Side-chain variants of a nanobody against SPH13

The target was S-protein homolog 13 (SPH13) from Arabidopsis thaliana.

Target sequence: GRLELKNEISGVASVRKAKLAVRCWSNEDDLGWNMLKPKQSRIWKFTTMNMWPFQKTEFRCQFRSGFGTTNEDVVTVFSVKDGFRKQCGVGGDECFWVAKRDGFYLRRIVKDGGGDSRKKYVDVLKSKWVWKW

Starting nanobody (numbered sequentially, not by an antibody scheme): QVQLQESGGGLVQAGGSLRLSCAASGFTFQDHFMGWYRQAPGKEREFVAVIDTNDHTYYADSVKGRFTISRDNAKNTVYLQMNSLKPEDTAVYYCATIDIDFEDWEYKFDHWGQGTQVTVSS

Predicted starting complex, target first:
């Protein structure tokens, strides 16, 4: 499986306001807090186990931006469950998330390379940035 | 060079009202969260109110329902309307920017002004 998280926060005067703090973990690993600069990605590659009783691969993240956090404090960004995988697009083994100035988005690839290698995608809003104290 | 200048403080009777203003310059005001904190002599700083970049507001329990924070992005100004003032509201009030600290991943007061004194007499 593959998880990509990209910081596309833009339209701000200061690079500091475009930074994104991310903490992600799985059942086996806690990746700790990391900072993503504008246009920077974090990519995680992992083996998924989709056999009972090993159907537990999930990645969860917390976010802190210059404009707040996600509405839910902890966001599931990858799961082997069928309902989740279908949301990520073709194959369901790869998920791509994008942070923008107004919020956090799932980037779904809806049409894969029709003959000239172009990909089409739609960005689906997961959460606007909100303050939580 | 970020500059924040508070005004509107003074002496007022209990139950009275004051409106504080904070003029800002040296940064992109509309992209910053703005807030107020206060400090009485011998006490720690106390959070009062915050307004985010989408005009959502948050208040300390001690002032909720009595104080209203607002902003005017065209004037680079944040306001604190203080109603039903009590003697325990006596403090120096500071306007501040709030931002994330990438060393400990917490939101903190970043820049602040010189403050304006508010004194509420009984």
């Amino acid at each position: 499986g593959r998880l990509e998280l990209k910081n596309e926060i833009s339209g701000v005067a200061s690079v500091r306001k475009a930074k994104l703090a991310v903490r992600c973990w799985s059942n086996e690993d806690d990746l700790g807090w990391n900072m993503l600069k504008p246009k920077q990605s974090r990519i995680w590659k992992f083996t998924t186990m989709n056999m009972w009783p090993f159907q537990k691969t999930e990645f969860r993240c917390q976010f802190r931006s210059g404009f707040g956090t996600t509405n839910e404090d902890v966001v599931t960004v990858f799961s082997v469950k069928d309902g989740f995988r279908k949301q990520c697009g073709v194959g369901g083994d790869e998920c791509f998330w994008v942070a923008k100035r107004d919020g956090f988005y799932l980037r779904r690839i809806v049409k894969d390379g029709g003959g000239d290698s172009r990909k089409k995608y739609v960005d689906v809003l997961k959460s606007k940035w909100v303050w939580k104290w | 060079q970020v500059q924040l200048q508070e005004s509107g403080g003074g002496l007022v009777q209990a139950g009275g009202s004051l409106r504080l203003s904070c003029a800002a310059s040296g940064f992109t005001f509309q992209d910053h969260f703005m807030g107020w904190y206060r400090q009485a002599p011998g006490k720690e700083r106390e959070f009062v109110a915050v307004i985010d970049t989408n005009d959502h507001t948050y208040y300390a329990d001690s002032v909720k329902g009595r104080f209203t924070i607002s902003r005017d992005n065209a004037k680079n100004t944040v306001y604190l309307q203080m109603n039903s003032l009590k003697p325990e509201d006596t403090a120096v009030y500071y306007c501040a920017t709030i931002d994330i600290d990438f060393e400990d991943w917490e939101y903190k007061f970043d820049h602040w002004g010189q403050g304006t004194q508010v004194t509420v007499s009984s």

All structures and effects described here were computed rather than measured, with each outcome resting on how a predictive model rated the interface.

Step 1. The nanobody mutation p.Phe102Tyr, in CDR3, came out behind the starting sequence in the prediction. It added a hydroxyl to an aromatic ring. Neither version could be placed reliably on the target, so no contact explained the difference, and Phe102 stayed.

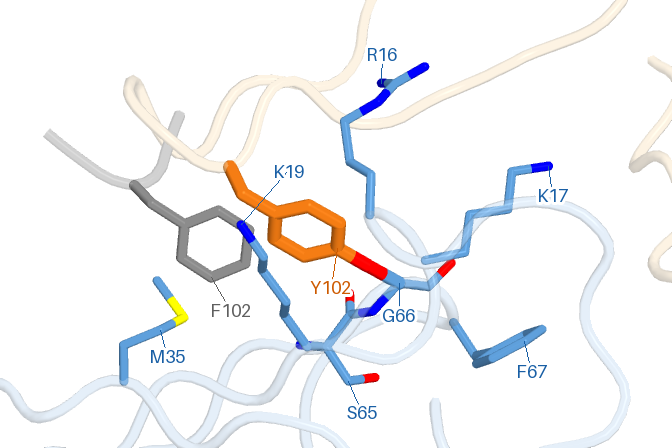
The site of p.Phe102Tyr, with the old side chain in gray, the new one in orange, and target residues including Lys19, Met35 and Phe67 in blue. In every panel, a dashed line is a polar contact in that particular model; the discussion ignores those that don't recur across predictions.

Step 2. In CDR1, p.His32Tyr was predicted to boost binding greatly. The histidine version had no dependable placement, whereas the variant settled on the target with Tyr32 against target Lys17. The larger ring may have offered a better surface for the lysine's hydrocarbon stem. This variant became the parent sequence.

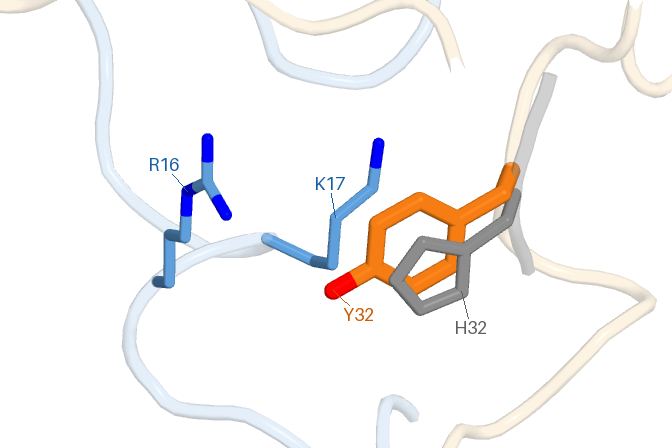
The mutation p.His32Tyr beside target Arg16 and Lys17.

Step 3. At the same position, p.Tyr32Pro came out far behind in the prediction. The ring that had rested on target Lys17 was gone, and the complex became uncertain again. Proline restricts the backbone and lacks an amide hydrogen, so it may also have distorted CDR1. Tyr32 was retained.

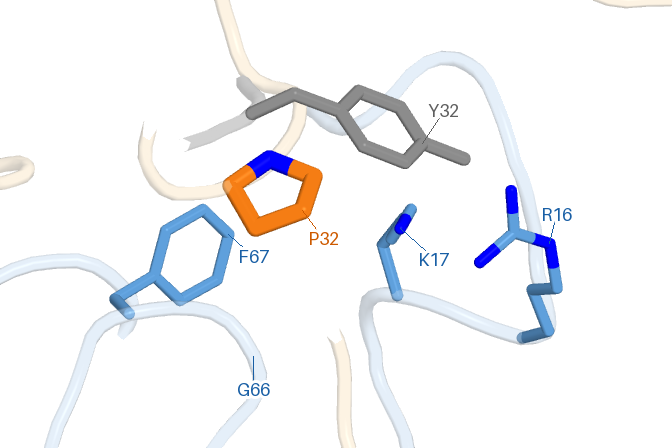
The mutation p.Tyr32Pro with target Arg16, Lys17, Gly66 and Phe67.

Step 4. The neighbouring mutation p.Asp31Phe was predicted to diminish binding sharply. Asp31 had formed a salt bridge with target Arg101, touched target Phe67 and hydrogen-bonded through its backbone to target Lys17. The variant had no well-defined binding mode, suggesting that a bulky, neutral ring could not stand in for the small acid. Asp31 stayed.

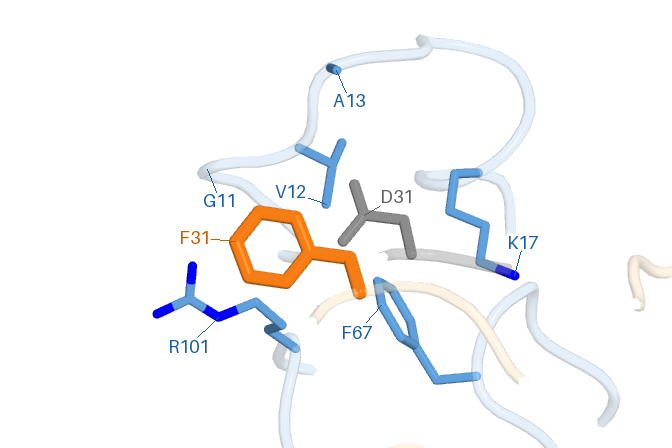
The mutation p.Asp31Phe among target Val12, Ala13, Lys17, Phe67 and Arg101.

Step 5. Also in CDR1, p.Phe33Ile came out far ahead in the prediction. Phe33 had lain against target Phe67, Gly68 and Trp131, and isoleucine kept the aromatic partners while giving up the glycine. Elsewhere, nanobody Asp52 gained a hydrogen bond to the backbone of target Trp131, and nanobody His56 and Phe102 reached target Val130 and Leu20, respectively. Nanobody Ile98 lost touch with target Trp133. The smaller, branched side chain probably let the surrounding loops seat better. Ile33 joined Tyr32 in the parent sequence.

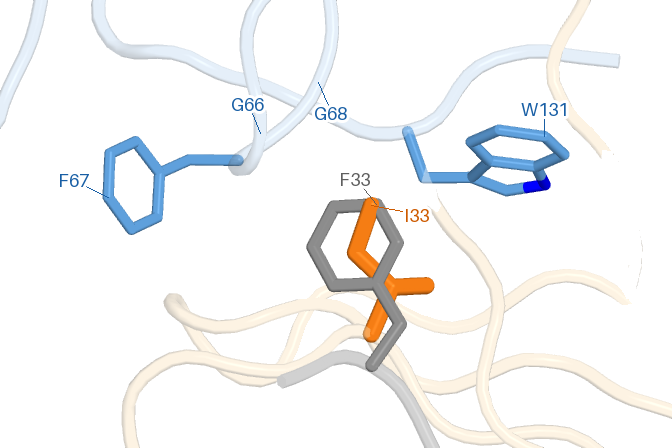
The mutation p.Phe33Ile with target Gly66, Phe67, Gly68 and Trp131.

Step 6. The combination p.Asn54Ile + p.Asp99Glu + p.Asp110Met was predicted to diminish binding greatly. In CDR2, Asn54 had hydrogen-bonded to the backbone of target Trp129. In CDR3, Asp99 had formed salt bridges with target Arg16 and Lys17, and Asp110 with the same arginine. Isoleucine and methionine cannot supply such polar interactions, but the variant could not be positioned with confidence and no single mutation could be blamed. None was kept.

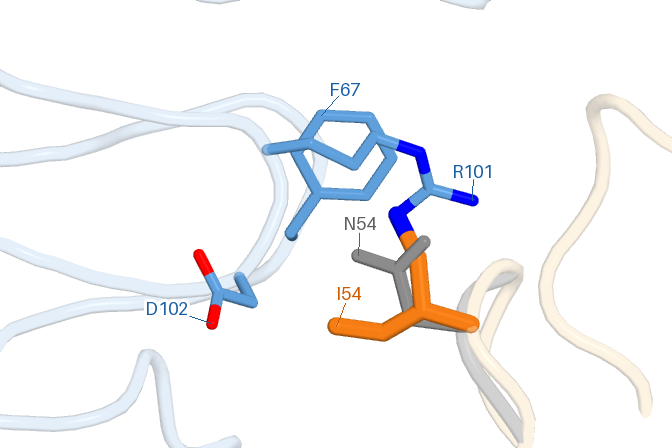
The mutation p.Asn54Ile with target Phe67, Arg101 and Asp102, the old binder superimposed on the new pose.

Step 7. The CDR3 pair p.Asp99Glu + p.Ile100Asn came out far behind in the prediction. Glutamate preserved the charge that had faced target Arg16 and Lys17 but lengthened the side chain, while asparagine put a polar amide where isoleucine had leaned on target Arg64. No reliable complex emerged. Altered salt-bridge geometry, lost nonpolar contact or both may have been responsible, and the parent sequence stood.

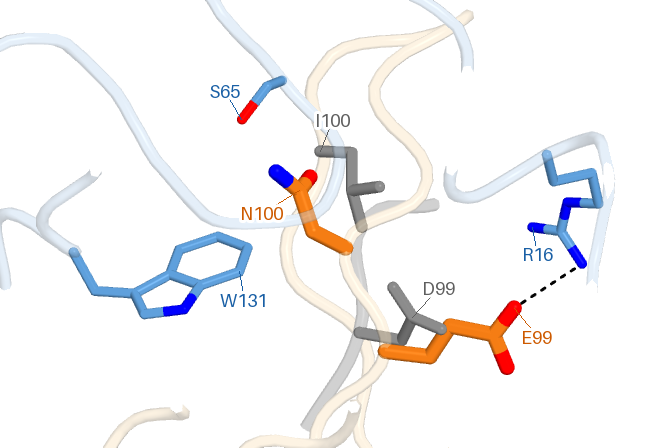
The mutations p.Asp99Glu + p.Ile100Asn with target Arg16, Ser65 and Trp131, the old binder overlaid on the new pose.

Step 8. Nearby in CDR3, p.Ile98Phe was predicted to diminish binding severely. Ile98 had rested against target Trp131, and with phenylalanine the nanobody's placement became uncertain. Since both residues are hydrophobic, the ring's size or shape was the likely difficulty. Ile98 remained.

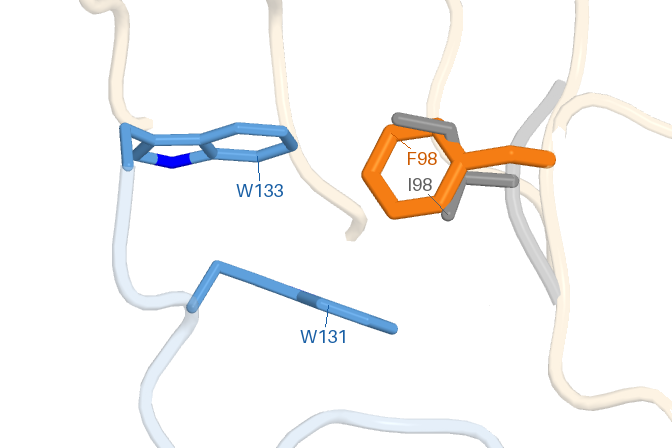
The mutation p.Ile98Phe beside target Trp131 and Trp133.

Step 9. The set p.Thr53Tyr + p.Ile100Leu + p.Asp110Glu came out far behind in the prediction. In CDR2, Tyr53 kept threonine's contact with target Phe67 and added hydrogen bonds to the target backbone at Phe67 and Trp129. Leu100 still met target Arg64 and bonded through its backbone to target Arg16. Glu110, however, only grazed that arginine, with which aspartate had formed a salt bridge. Nanobody Ile33 also parted from target Phe67, and nanobody Val50 and Asp52 lost their packing and hydrogen bond, respectively, with target Trp131. These losses apparently outweighed the new bonds, and the set was dropped.

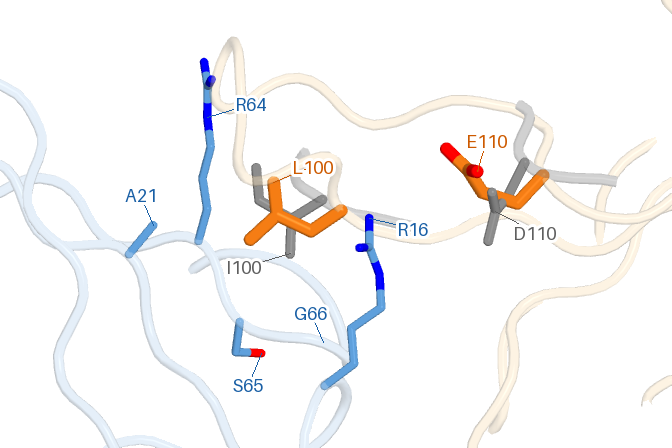
The mutations p.Ile100Leu + p.Asp110Glu with target Arg16, Ala21 and Arg64.

Step 10. The combination p.Val50Ala + p.Asp52Val + p.Ile100Phe was predicted to boost binding. In CDR2, Ala50 maintained contact with target Trp131, while Val52 gave up aspartate's hydrogen bond to that residue's backbone but lay against both it and target Val130. In CDR3, Phe100 kept target Arg64 and also reached target Ala21. Nanobody Thr28 and Asp31 gained contacts with target Ala13, although Asp31 left target Phe67, and nanobody Trp105 and Glu106 lost polar links to target Arg64. Broader nonpolar contact plausibly explained the gain, but no mutation was tested alone. All three entered the parent sequence.

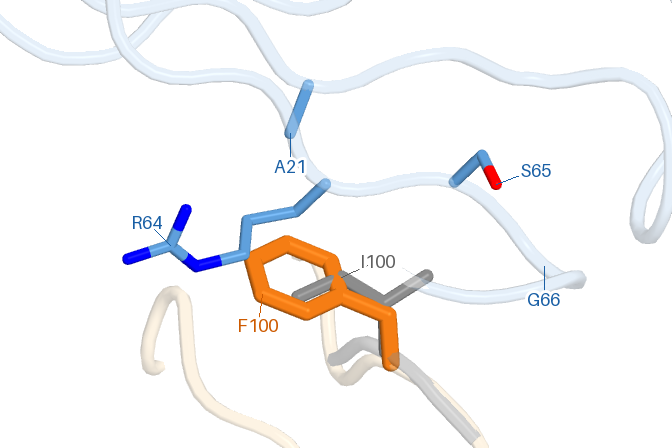
The mutation p.Ile100Phe with target Ala21, Arg64, Ser65 and Gly66.

Step 11. Spanning all three CDRs, p.Tyr32Asp + p.Asn54Met + p.Phe100Gln came out far behind in the prediction. The mutations removed the ring on target Lys17, the amide bonded to the backbone of target Trp129, and the ring on target Ala21 and Arg64. No dependable arrangement remained. The separate effects were unresolved, though the result fitted the earlier preference for Tyr32. The parent sequence was unchanged.

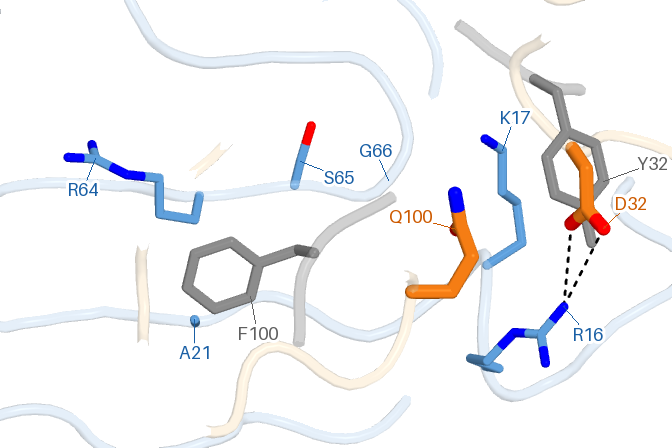
The mutations p.Tyr32Asp + p.Phe100Gln with target Arg16, Lys17, Ala21 and Arg64.

Step 12. In CDR1, p.Thr28Val left predicted binding about level. Threonine and the similarly shaped valine both touched target Ala13, suggesting that the hydroxyl contributed little. Thr28 was carried forward.

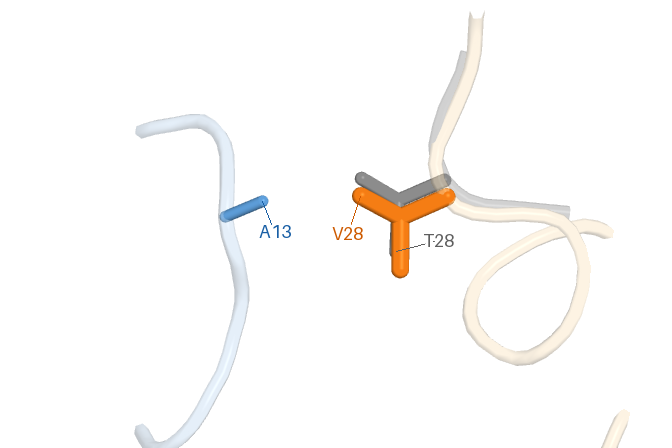
The mutation p.Thr28Val beside target Ala13.

Step 13. The CDR2 pair p.Ala50Val + p.Thr53Glu was predicted to diminish binding greatly. Position 50 still met target Trp131, while Glu53 exchanged threonine's contact with target Phe67 for a salt bridge to target Arg101. Nanobody Gln30 and Asp31 lost their own links to that arginine. At target Trp131, nanobody Tyr58 gained a hydrogen bond to the backbone, but framework Phe47 lost contact. The new acid may have competed with CDR1 for the arginine, although a cost from valine could not be excluded. Neither mutation was kept.

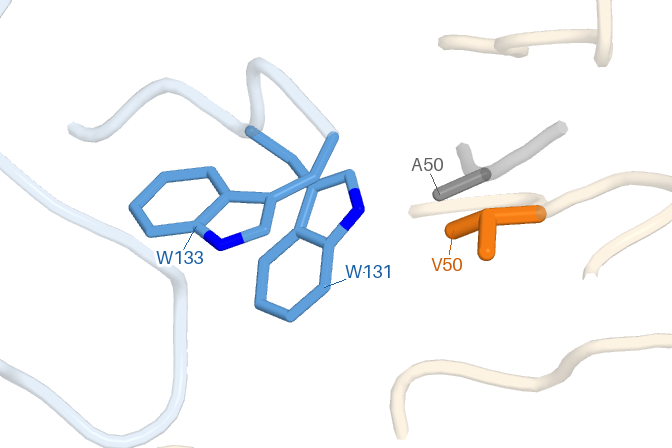
The mutation p.Ala50Val beside target Trp131 and Trp133.

Step 14. The set p.Val52Ala + p.Asn54Met + p.Asp99Tyr came out far behind in the prediction. It shortened the side chain lying on target Val130 and Trp131, removed the amide bonded to target Trp129, and eliminated the charge paired with target Arg16 and Lys17. The variant had no trustworthy placement, and any of these changes could have contributed. The parent sequence stood.

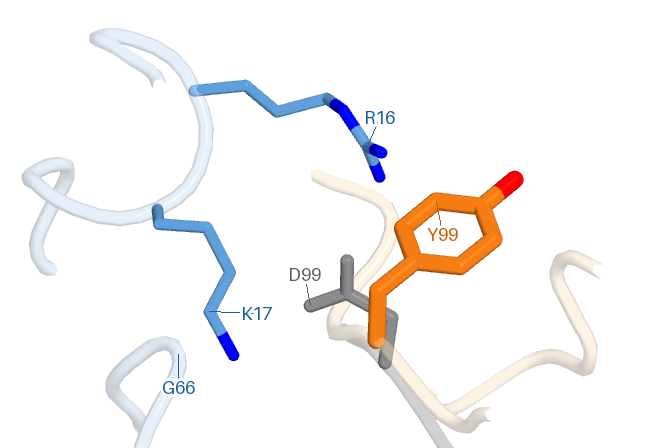
The mutation p.Asp99Tyr with target Arg16, Lys17 and Gly66.

The best design overall carried p.His32Tyr + p.Phe33Ile + p.Val50Ala + p.Asp52Val + p.Ile100Phe. It came out far ahead of the starting nanobody in the prediction, with a confidently modelled interface.

Final sequence: QVQLQESGGGLVQAGGSLRLSCAASGFTFQDYIMGWYRQAPGKEREFVAAIVTNDHTYYADSVKGRFTISRDNAKNTVYLQMNSLKPEDTAVYYCATIDFDFEDWEYKFDHWGQGTQVTVSS

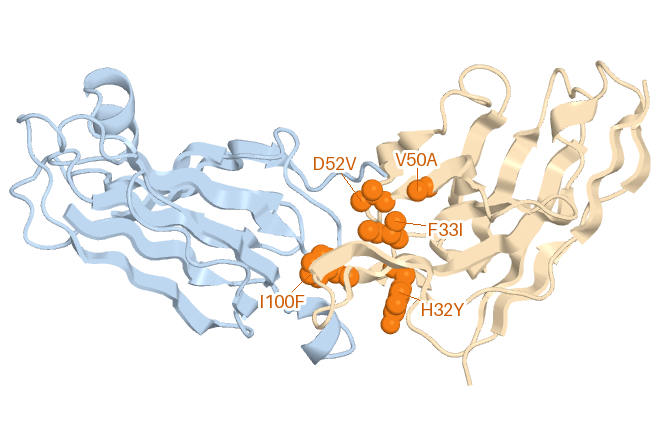
The whole final complex, with the target in pale blue, the nanobody in pale orange and side chains differing from the start as orange spheres.

The predictions favored a binder that covered the target's Phe67 and its stretch from Val130 to Trp133 with largely nonpolar side chains. Nanobody Ile33, Phe47, Ala50, Val52, Thr53, Tyr58, Ile98, Tyr107 and Phe109 supplied much of this surface, with Asn54 hydrogen-bonded to the adjoining target backbone. Shape appeared to matter, since isoleucine was strongly preferred to phenylalanine at both 33 and 98. In CDR3, the rings of Phe100, Phe102 and Trp105 covered another patch around target Ala21.

At the target's basic residues, the favored design combined short acids with aromatic packing: nanobody Asp31 paired with target Arg101, nanobody Asp99 with target Arg16 and Lys17, and nanobody Tyr32 rested on that lysine. Single mutations argued against histidine or proline at nanobody position 32, phenylalanine at 31 and, in the starting background, tyrosine at 102, while position 28 accepted threonine or valine. On the weaker evidence of combined mutations, the predictions also disfavored replacing nanobody Asn54, Asp99 or Asp110, placing a polar amide at 100, or putting a bulky or acidic side chain at 53.